# A nanobody against an Actinomycetes copper-binding protein

Target, a copper-binding protein from Actinomycetes: MALAASISMAGVVSGCGSPDSAAPEAPTGPVVQVANMAYAPATLTVTAGDTVTWNFDDRGVTHDVVGVGAAKSVLRSRLMQTGTFTYTFTEPGTYEYTCSLHPEMTGTVVVTP

Starting nanobody (both chains are numbered sequentially): QVQLVESGGRLVQTGGSLRLSCAASGDTDLIELVGWFRQAPGKEREFVAAIVSRNGETYYADSVAGRFTISRDNAKNTVALQMNSLKPEDTAIYYCAALVDDGSDYYKHYWGQGTQVTVSS

The predicted pose of the binder on its target:
């Protein structure tokens, strides 16, 4: 009996969707929590080249990440109740964003060289 | 500027259905998204459903998914919320809101006056 049978203990990886659609990888870089009607931390400082992950977990409340000002053409997630949105910042600058459903929710990513 | 007027709220019995309507006027071509929100006495306003203007994608709060349907009629500049299998917990003032992109750096939000929905047991 070939070993192939045990290989599928990788049932955990049978997703396939690929593209990054197997199991989502755990975030390894800076994380912004989207919870309690807020982005936490509200201001996050990263280095150019860093990938930031927004983790949506506000007990089923729908949010998004949409850039404003300089970030308006840069940050735009789907509306999400759970899951993650990621973006890799390559250019230094200050990137402000908000939730399209909850304008009082605001956040900022500061990207250093 | 965008003005929104809700209509259709009334008293219904548990298990009943009701259709709310939101009529938009003014700079309606600039609307990016129309949503329904609700607020019960003593609670915070909560999201119910939204429809994206450009592609018609719809989104629902978990508490209403499968029971409520949001739809739009661009010819009439209206967005409707069909509410089926109503429960006493759905009792609230329902608000229509629009997210508007007028070209400035920040999005604008416009709200209607609200319409009362009461679901009796």
């Amino acid at each position: 009996m070939a070993l192939a049978a045990s290989i599928s203990m990788a049932g955990v990886v049978s997703g396939c969707g690929s593209p990054d659609s197997a199991a989502p990888e755990a975030p390894t870089g800076p994380v912004v929590q989207v919870a309690n009607m807020a982005y936490a931390p509200a201001t996050l400082t990263v280095t150019a080249g860093d990938t930031v992950t927004w983790n949506f977990d506000d007990r089923g409340v729908t949010h998004d990440v949409v850039g404003v000002g300089a970030a308006k053409s840069v940050l735009r997630s789907r509306l999400m109740q759970t899951g993650t949105f990621t973006y890799t910042f390559t250019e230094p600058g200050t990137y402000e964003y908000t939730c399209s459903l909850h304008p009082e929710m605001t956040g900022t990513v500061v990207v250093t060289p | 500027q965008v003005q929104l007027v809700e209509s259709g709220g009334r008293l219904v019995q548990t298990g009943g259905s009701l259709r709310l309507s939101c009529a938009a006027s003014g700079d309606t071509d600039l609307i990016e998204l129309v949503g329904w929100f609700r607020q019960a006495p003593g609670k915070e306003r909560e999201f119910v459903a939204a429809i994206v203007s450009r592609n018609g994608e719809t989104y629902y709060a978990d508490s209403v998914a499968g029971r409520f349907t949001i739809s739009r009629d661009n010819a009439k500049n209206t967005v409707a919320l069909q509410m089926n299998s109503l429960k006493p917990e759905d009792t609230a003032i329902y608000y229509c809101a629009a997210l508007v992109d007028d070209g400035s750096d920040y999005y604008k939000h416009y709200w209607g006056q609200g319409t009362q929905v009461t679901v009796s047991s």

All structures and outcomes here come from computational prediction, and none has been measured.

## 1. L99K/H109Y

With the CDR3 mutations L99K/H109Y, predicted affinity increases greatly over the starting design. Leucine 99 only rests against target S100, whereas lysine keeps that contact and adds a hydrogen bond. Tyrosine 109, like the histidine before it, bonds to the S100 backbone and lies against target P103. A polar partner for the serine may explain the gain, although the tyrosine could also contribute. This candidate becomes the parent.

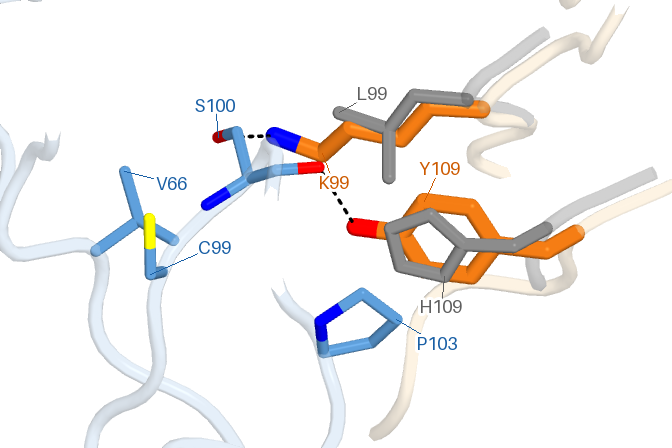
L99K and H109Y near target V66, C99, S100 and P103, with old side chains in gray, new ones in orange and target residues in blue. Throughout, dashed lines are the polar contacts of just the one model drawn; the discussion ignores those that don't recur across predictions.

## 2. L33K/D105E

The L33K/D105E candidate ranks far below the parent. In the parent, CDR1 residue L33 makes a hydrophobic contact with target L101, while D105 in CDR3 sits against target G69, bonded backbone to backbone. The candidate has no reliable docked structure. Placing a charge beside L101 is a plausible cost, but it cannot be separated from the longer acid at 105.

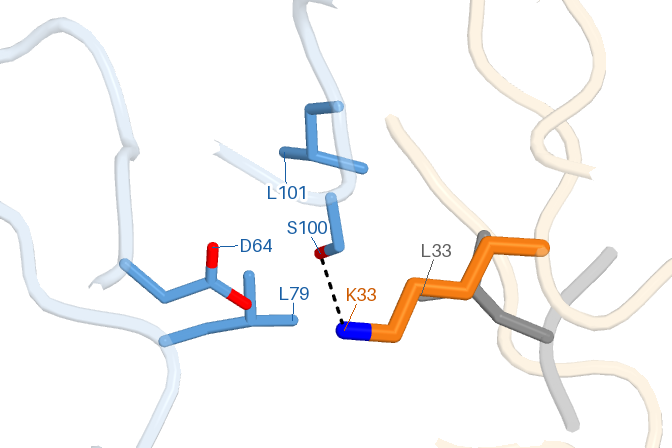
L33K beside target D64, L79, S100 and L101.

## 3. D105T/Y107A

D105T/Y107A is predicted to be strongly deleterious. The parent's Y107, in CDR3, covers target V66, V68 and K72 and forms a hydrogen bond with target R76. Alanine is too small to span that surface, and threonine introduces branching next to the backbone that meets G69. Either may be why the model cannot place this nanobody with confidence.

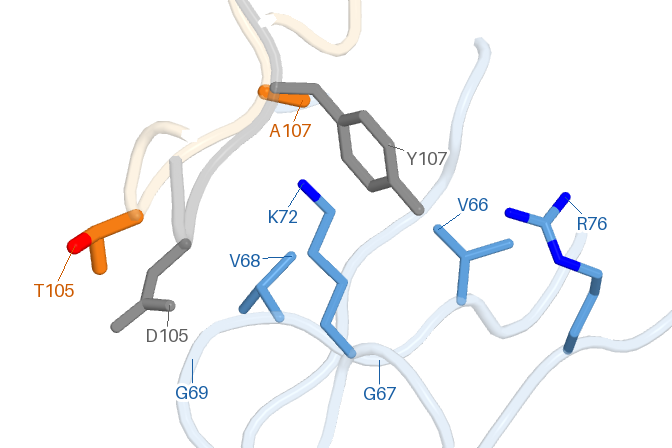
D105T/Y107A laid onto the parent's pose, with target V66, V68, G69, K72 and R76.

## 4. D101T/G103A

Carrying D101T/G103A in CDR3, the nanobody is much less likely to bind, by the model. The parent's D101 forms a salt bridge with target K72, which its G103 only grazes. Threonine removes the negative charge, and alanine may restrict a loop conformation that glycine permits. No trustworthy pose emerges.

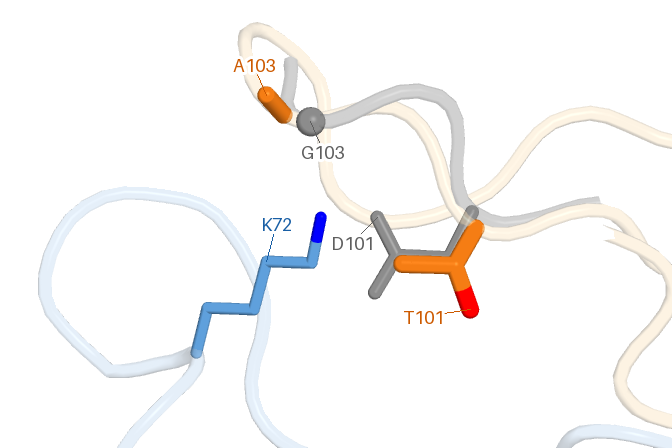
D101T/G103A laid onto the parent's pose, with target K72.

## 5. D101Y/G103S

Predicted affinity decreases sharply with D101Y/G103S. Tyrosine and serine can both form hydrogen bonds, but neither replaces the charge of D101 opposite target K72, and the binding mode is again unresolved. This fits a need for the salt bridge, though both candidates lacking the aspartate also lack G103.

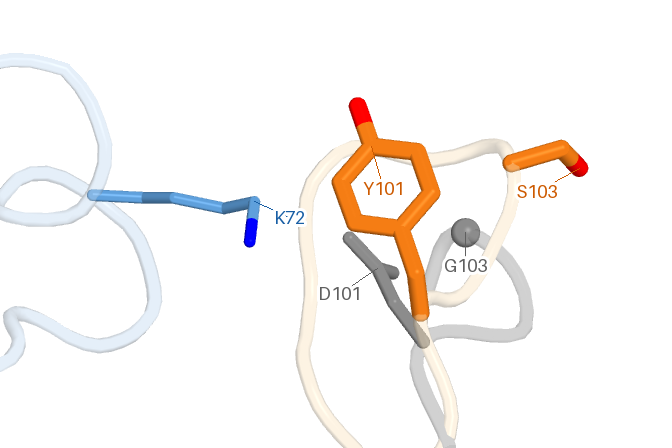
D101Y/G103S beside target K72.

## 6. S104I/Y107N

The CDR3 pair S104I/Y107N underperforms badly in silico. The backbone hydrogen bond from S104 to target K72 disappears, and isoleucine only brushes K72 and S73. Of the target residues that Y107 covers, asparagine retains just V66.

The whole nanobody also shifts. Its D101 trades target K72 for R76, its E57 loses a salt bridge to R78, and its L33 leaves L101. New contacts, from binder F37 to target P103 and binder Y59 to target L101, apparently do not compensate. The tyrosine ring may help hold the original pose.

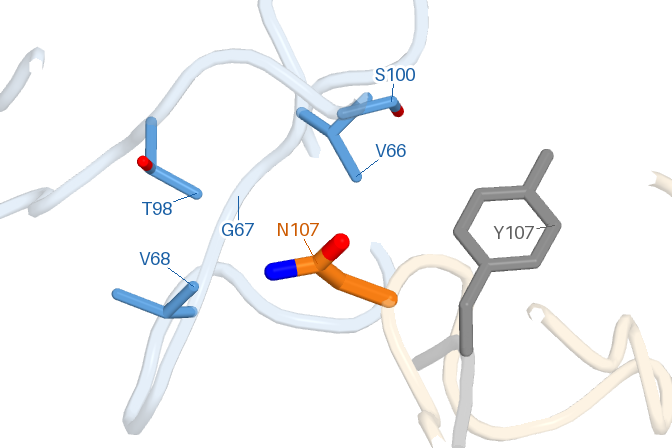
Y107N near target V66, G67, V68, T98 and S100, with the parent laid onto the new pose.

## 7. L33F/Y109F

L33F/Y109F ranks far lower than the parent. Phenylalanine 33 keeps the contact with target L101 and extends to S100. Phenylalanine 109 also touches S100, but it loses the hydrogen bond to that residue's backbone and the contact with target P103. Binder Y107 comes away from target V68 as well. The missing hydroxyl is a likely cause, although extra bulk at 33 could also disturb the fit.

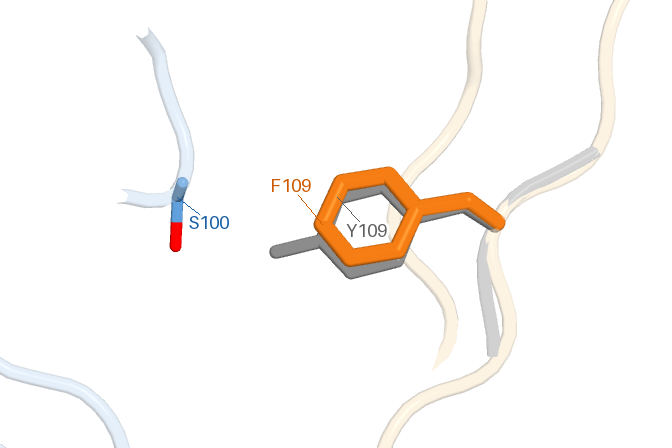
Y109F beside target S100, with the parent laid onto the new pose.

## 8. L30G/Y59N

L30G/Y59N is predicted to be beneficial. Position 30, in CDR1, has no lasting target contact as either leucine or glycine. In CDR2, Y59 simply leans on target L79. Asparagine retains that contact, fits against T62, and forms hydrogen bonds with T62, Q81 and the L79 backbone. Its small amide, both donor and acceptor, seems well matched to this polar patch, though an indirect effect of G30 cannot be excluded.

Elsewhere, framework F47 gains contact with target T62, binder Y106 loses contact with target G69, and binder R54 comes close to the similarly charged target R76. This candidate is the new parent.

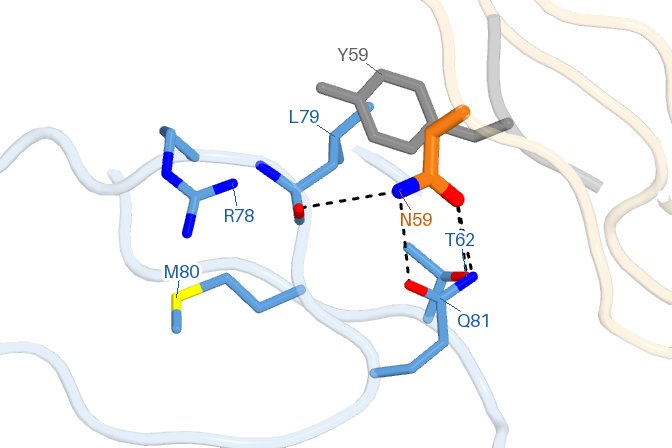
Y59N among target T62, R78, L79, M80 and Q81.

## 9. S104E/Y109V

Introducing S104E/Y109V makes binding far less likely, by the model, and leaves the pose uncertain. Glutamate might seem a good partner for target K72, but the parent's S104 engages that lysine through its backbone, which needs no charge. Valine 109 lacks both the ring that meets target P103 and the hydroxyl that can bond to S100, and may account for much of the loss.

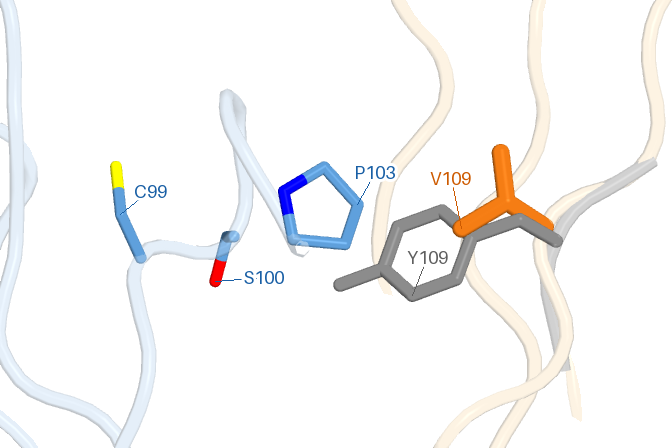
Y109V laid onto the parent's pose, with target C99, S100 and P103.

## 10. D105E/Y109L

Predicted affinity drops steeply for D105E/Y109L. Leucine preserves some hydrophobic bulk at 109, but its side chain cannot bond to the backbone of target S100. Glutamate preserves the charge at 105 while lengthening the side chain beside target G69. With no dependable structure for the complex, the cost cannot be divided between them.

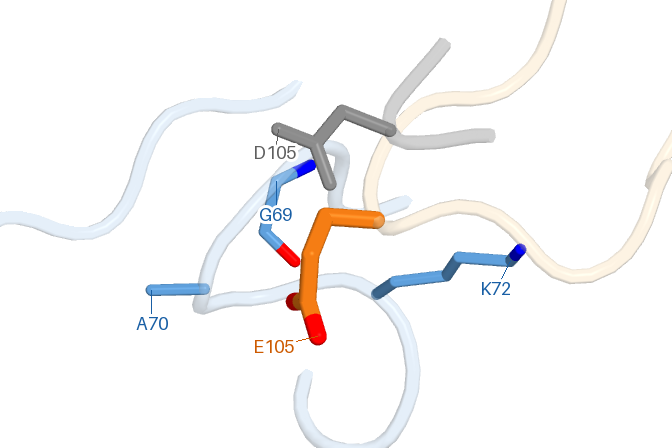
D105E near target G69, A70 and K72.

## 11. A50V/K99V

The parent far outperforms A50V/K99V in silico. In CDR2, A50 only skims target L79 and L101, and valine makes firmer contact with L101. Valine 99, however, loses the lysine's hydrogen bond and scarcely reaches target S100. Binder D62 gains contact with target G60, while N59 loses its bonds to target Q81 and the L79 backbone. Added hydrophobic contact appears to be a poor exchange for these polar interactions.

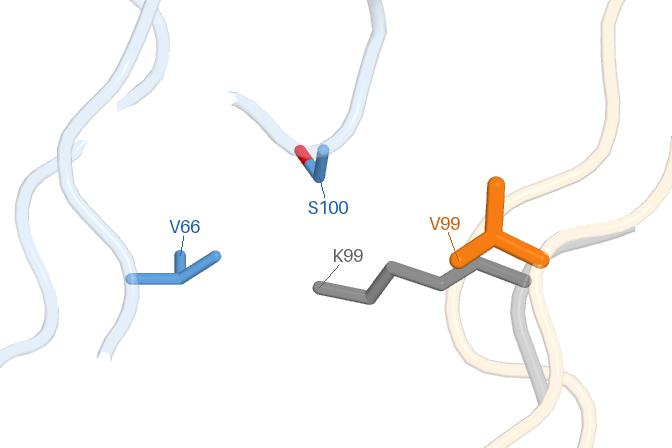
K99V beside target V66 and S100.

## 12. R54L/G103L

R54L/G103L proves strongly deleterious in the prediction. CDR2 residue R54 lies against target R76 despite their shared positive charge. Leucine removes the possible repulsion, but also the contact. Leucine 103, like glycine, only grazes target K72, and N59 again loses its bonds to Q81 and the L79 backbone. The arginine may be useful on balance, or CDR3 may need the flexibility of glycine.

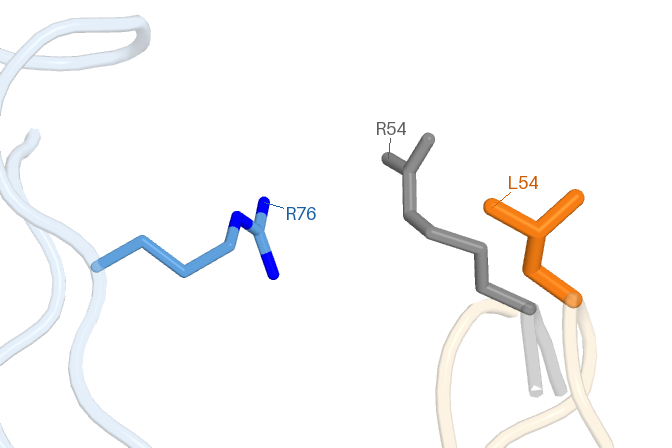
R54L near target R76.

## 13. S104V/D105E

With S104V/D105E, the candidate ranks much lower. Yet valine keeps the backbone hydrogen bond to target K72, and glutamate keeps both the backbone bond and the close fit to target G69. The visible loss is in CDR2, where N59 no longer bonds to target Q81 or the L79 backbone. The contacts at the mutated positions do not explain the result.

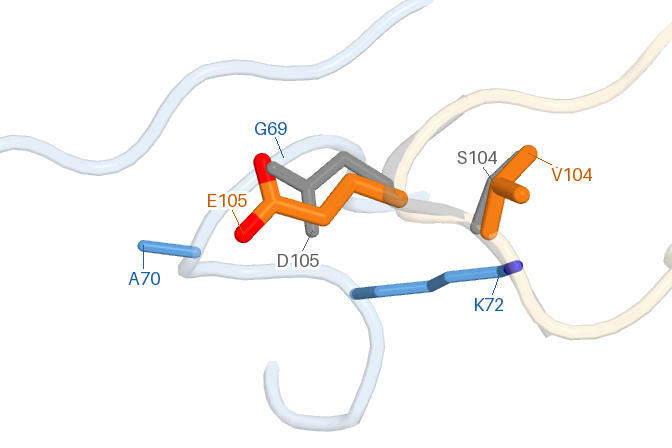
S104V/D105E beside target G69, A70 and K72.

## 14. Y107W/Y109W

The double mutation Y107W/Y109W brings a large decrease in predicted affinity. The parent's Y107 fits over target V66, V68 and K72, and its Y109 meets S100 and P103. Tryptophan is also aromatic and can donate a hydrogen bond, but it is larger and holds its donor in a different place. The lack of a well-defined pose suggests that at least one site is sensitive to ring shape.

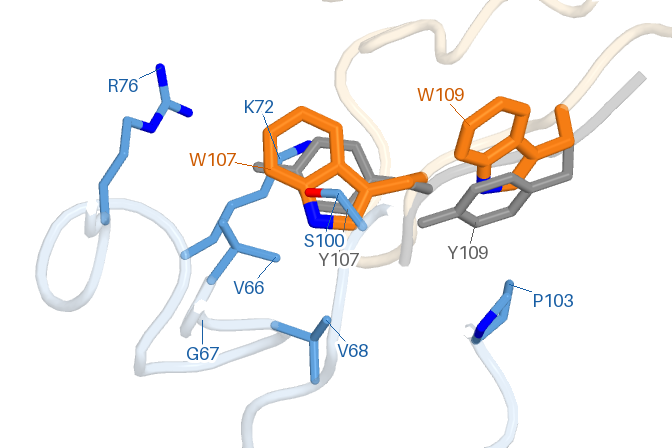
Y107W/Y109W with target V66, V68, K72, R76, S100 and P103.

## 15. R54E/Y109S

By the model, R54E/Y109S is far less likely to bind than the parent. Glutamate 54 could in principle attract target R76, but there is no credible pose in which to see such a pairing. Serine 109 keeps a hydroxyl, probably on too short a side chain to reproduce tyrosine's contacts with target S100 and P103. That loss could mask any benefit of the charge reversal.

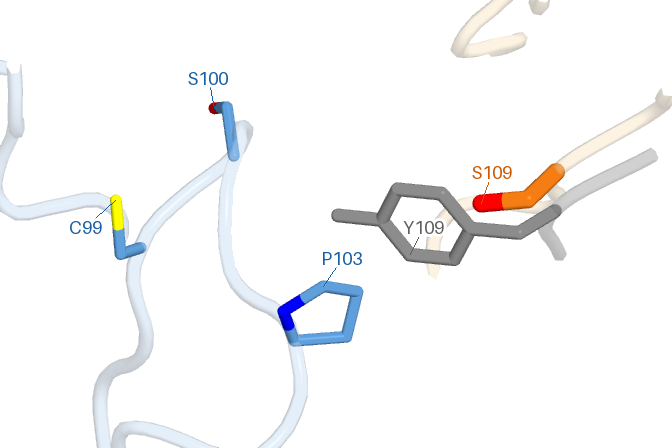
Y109S near target C99, S100 and P103.

## 16. Y107R/Y109D

Y107R/Y109D underperforms the parent by a wide margin in silico. Arginine 107 leaves the surface of target V66, V68 and K72, bonds through its backbone to R76, and approaches the positive charge of R78. Aspartate 109 makes no persistent target contact. Binder L33 gains target S100, but F47 loses T62, and N59 loses its bonds to Q81 and the L79 backbone. These charged side chains seem unable to stand in for the rings.

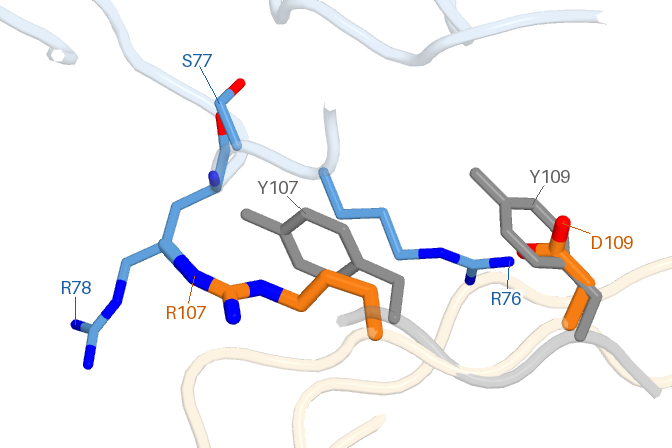
Y107R/Y109D near target R76, S77 and R78, with the parent laid onto the new pose.

## What the target asks of a binder

The best design is candidate 8, which carries L30G/Y59N/L99K/H109Y. It ranks far above the starting nanobody, and its interface is predicted with confidence.

Final sequence: QVQLVESGGRLVQTGGSLRLSCAASGDTDGIELVGWFRQAPGKEREFVAAIVSRNGETNYADSVAGRFTISRDNAKNTVALQMNSLKPEDTAIYYCAAKVDDGSDYYKYYWGQGTQVTVSS

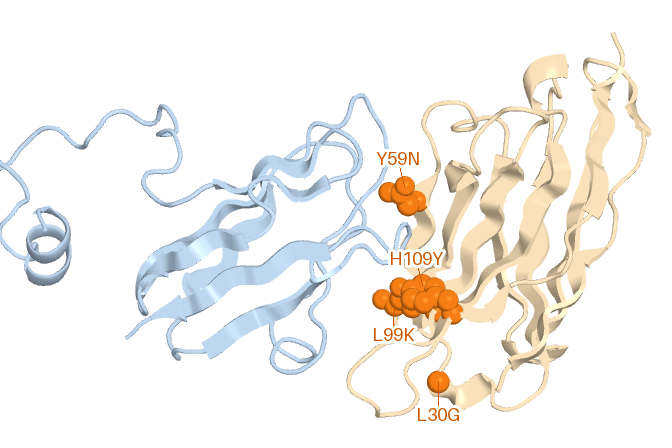
The final complex, with the target in pale blue, the nanobody in pale orange and side chains that differ from the start as orange spheres.

The target presents a site made mostly of loops, and CDR3 covers much of it. The predictions favor a long, polar lysine at binder position 99 to bond with target S100, and a ring with a suitably placed hydrogen-bond donor at 109, here tyrosine, for the S100 backbone and P103. They also favor tyrosine 107 over target V66, V68 and K72, an acid at 101 opposite K72, and the original G103, S104 and D105, the last two bonding through their backbones to K72 and G69. Binder Y106 adds contact with target V68 and a hydrogen bond to E96.

Outside CDR3, the model prefers a small amide at 59 for target T62, L79 and Q81, with the backbone of binder Y60 also bonding to Q81. Hydrophobic L33 and F47 meet target L101, while binder E32 forms a salt bridge with target R76, beside which R54 is tolerated.

The predictions disfavor replacing either tyrosine 107 or 109, removing the charge at 101, putting lysine beside target L101, and enlarging residues 103 to 105. Several low-ranking candidates also lose hydrogen bonds at N59 without mutating it, so distant contacts deserve checking. Because every candidate changes two residues, these preferences are inferences from pairs, and no single mutation's effect is isolated.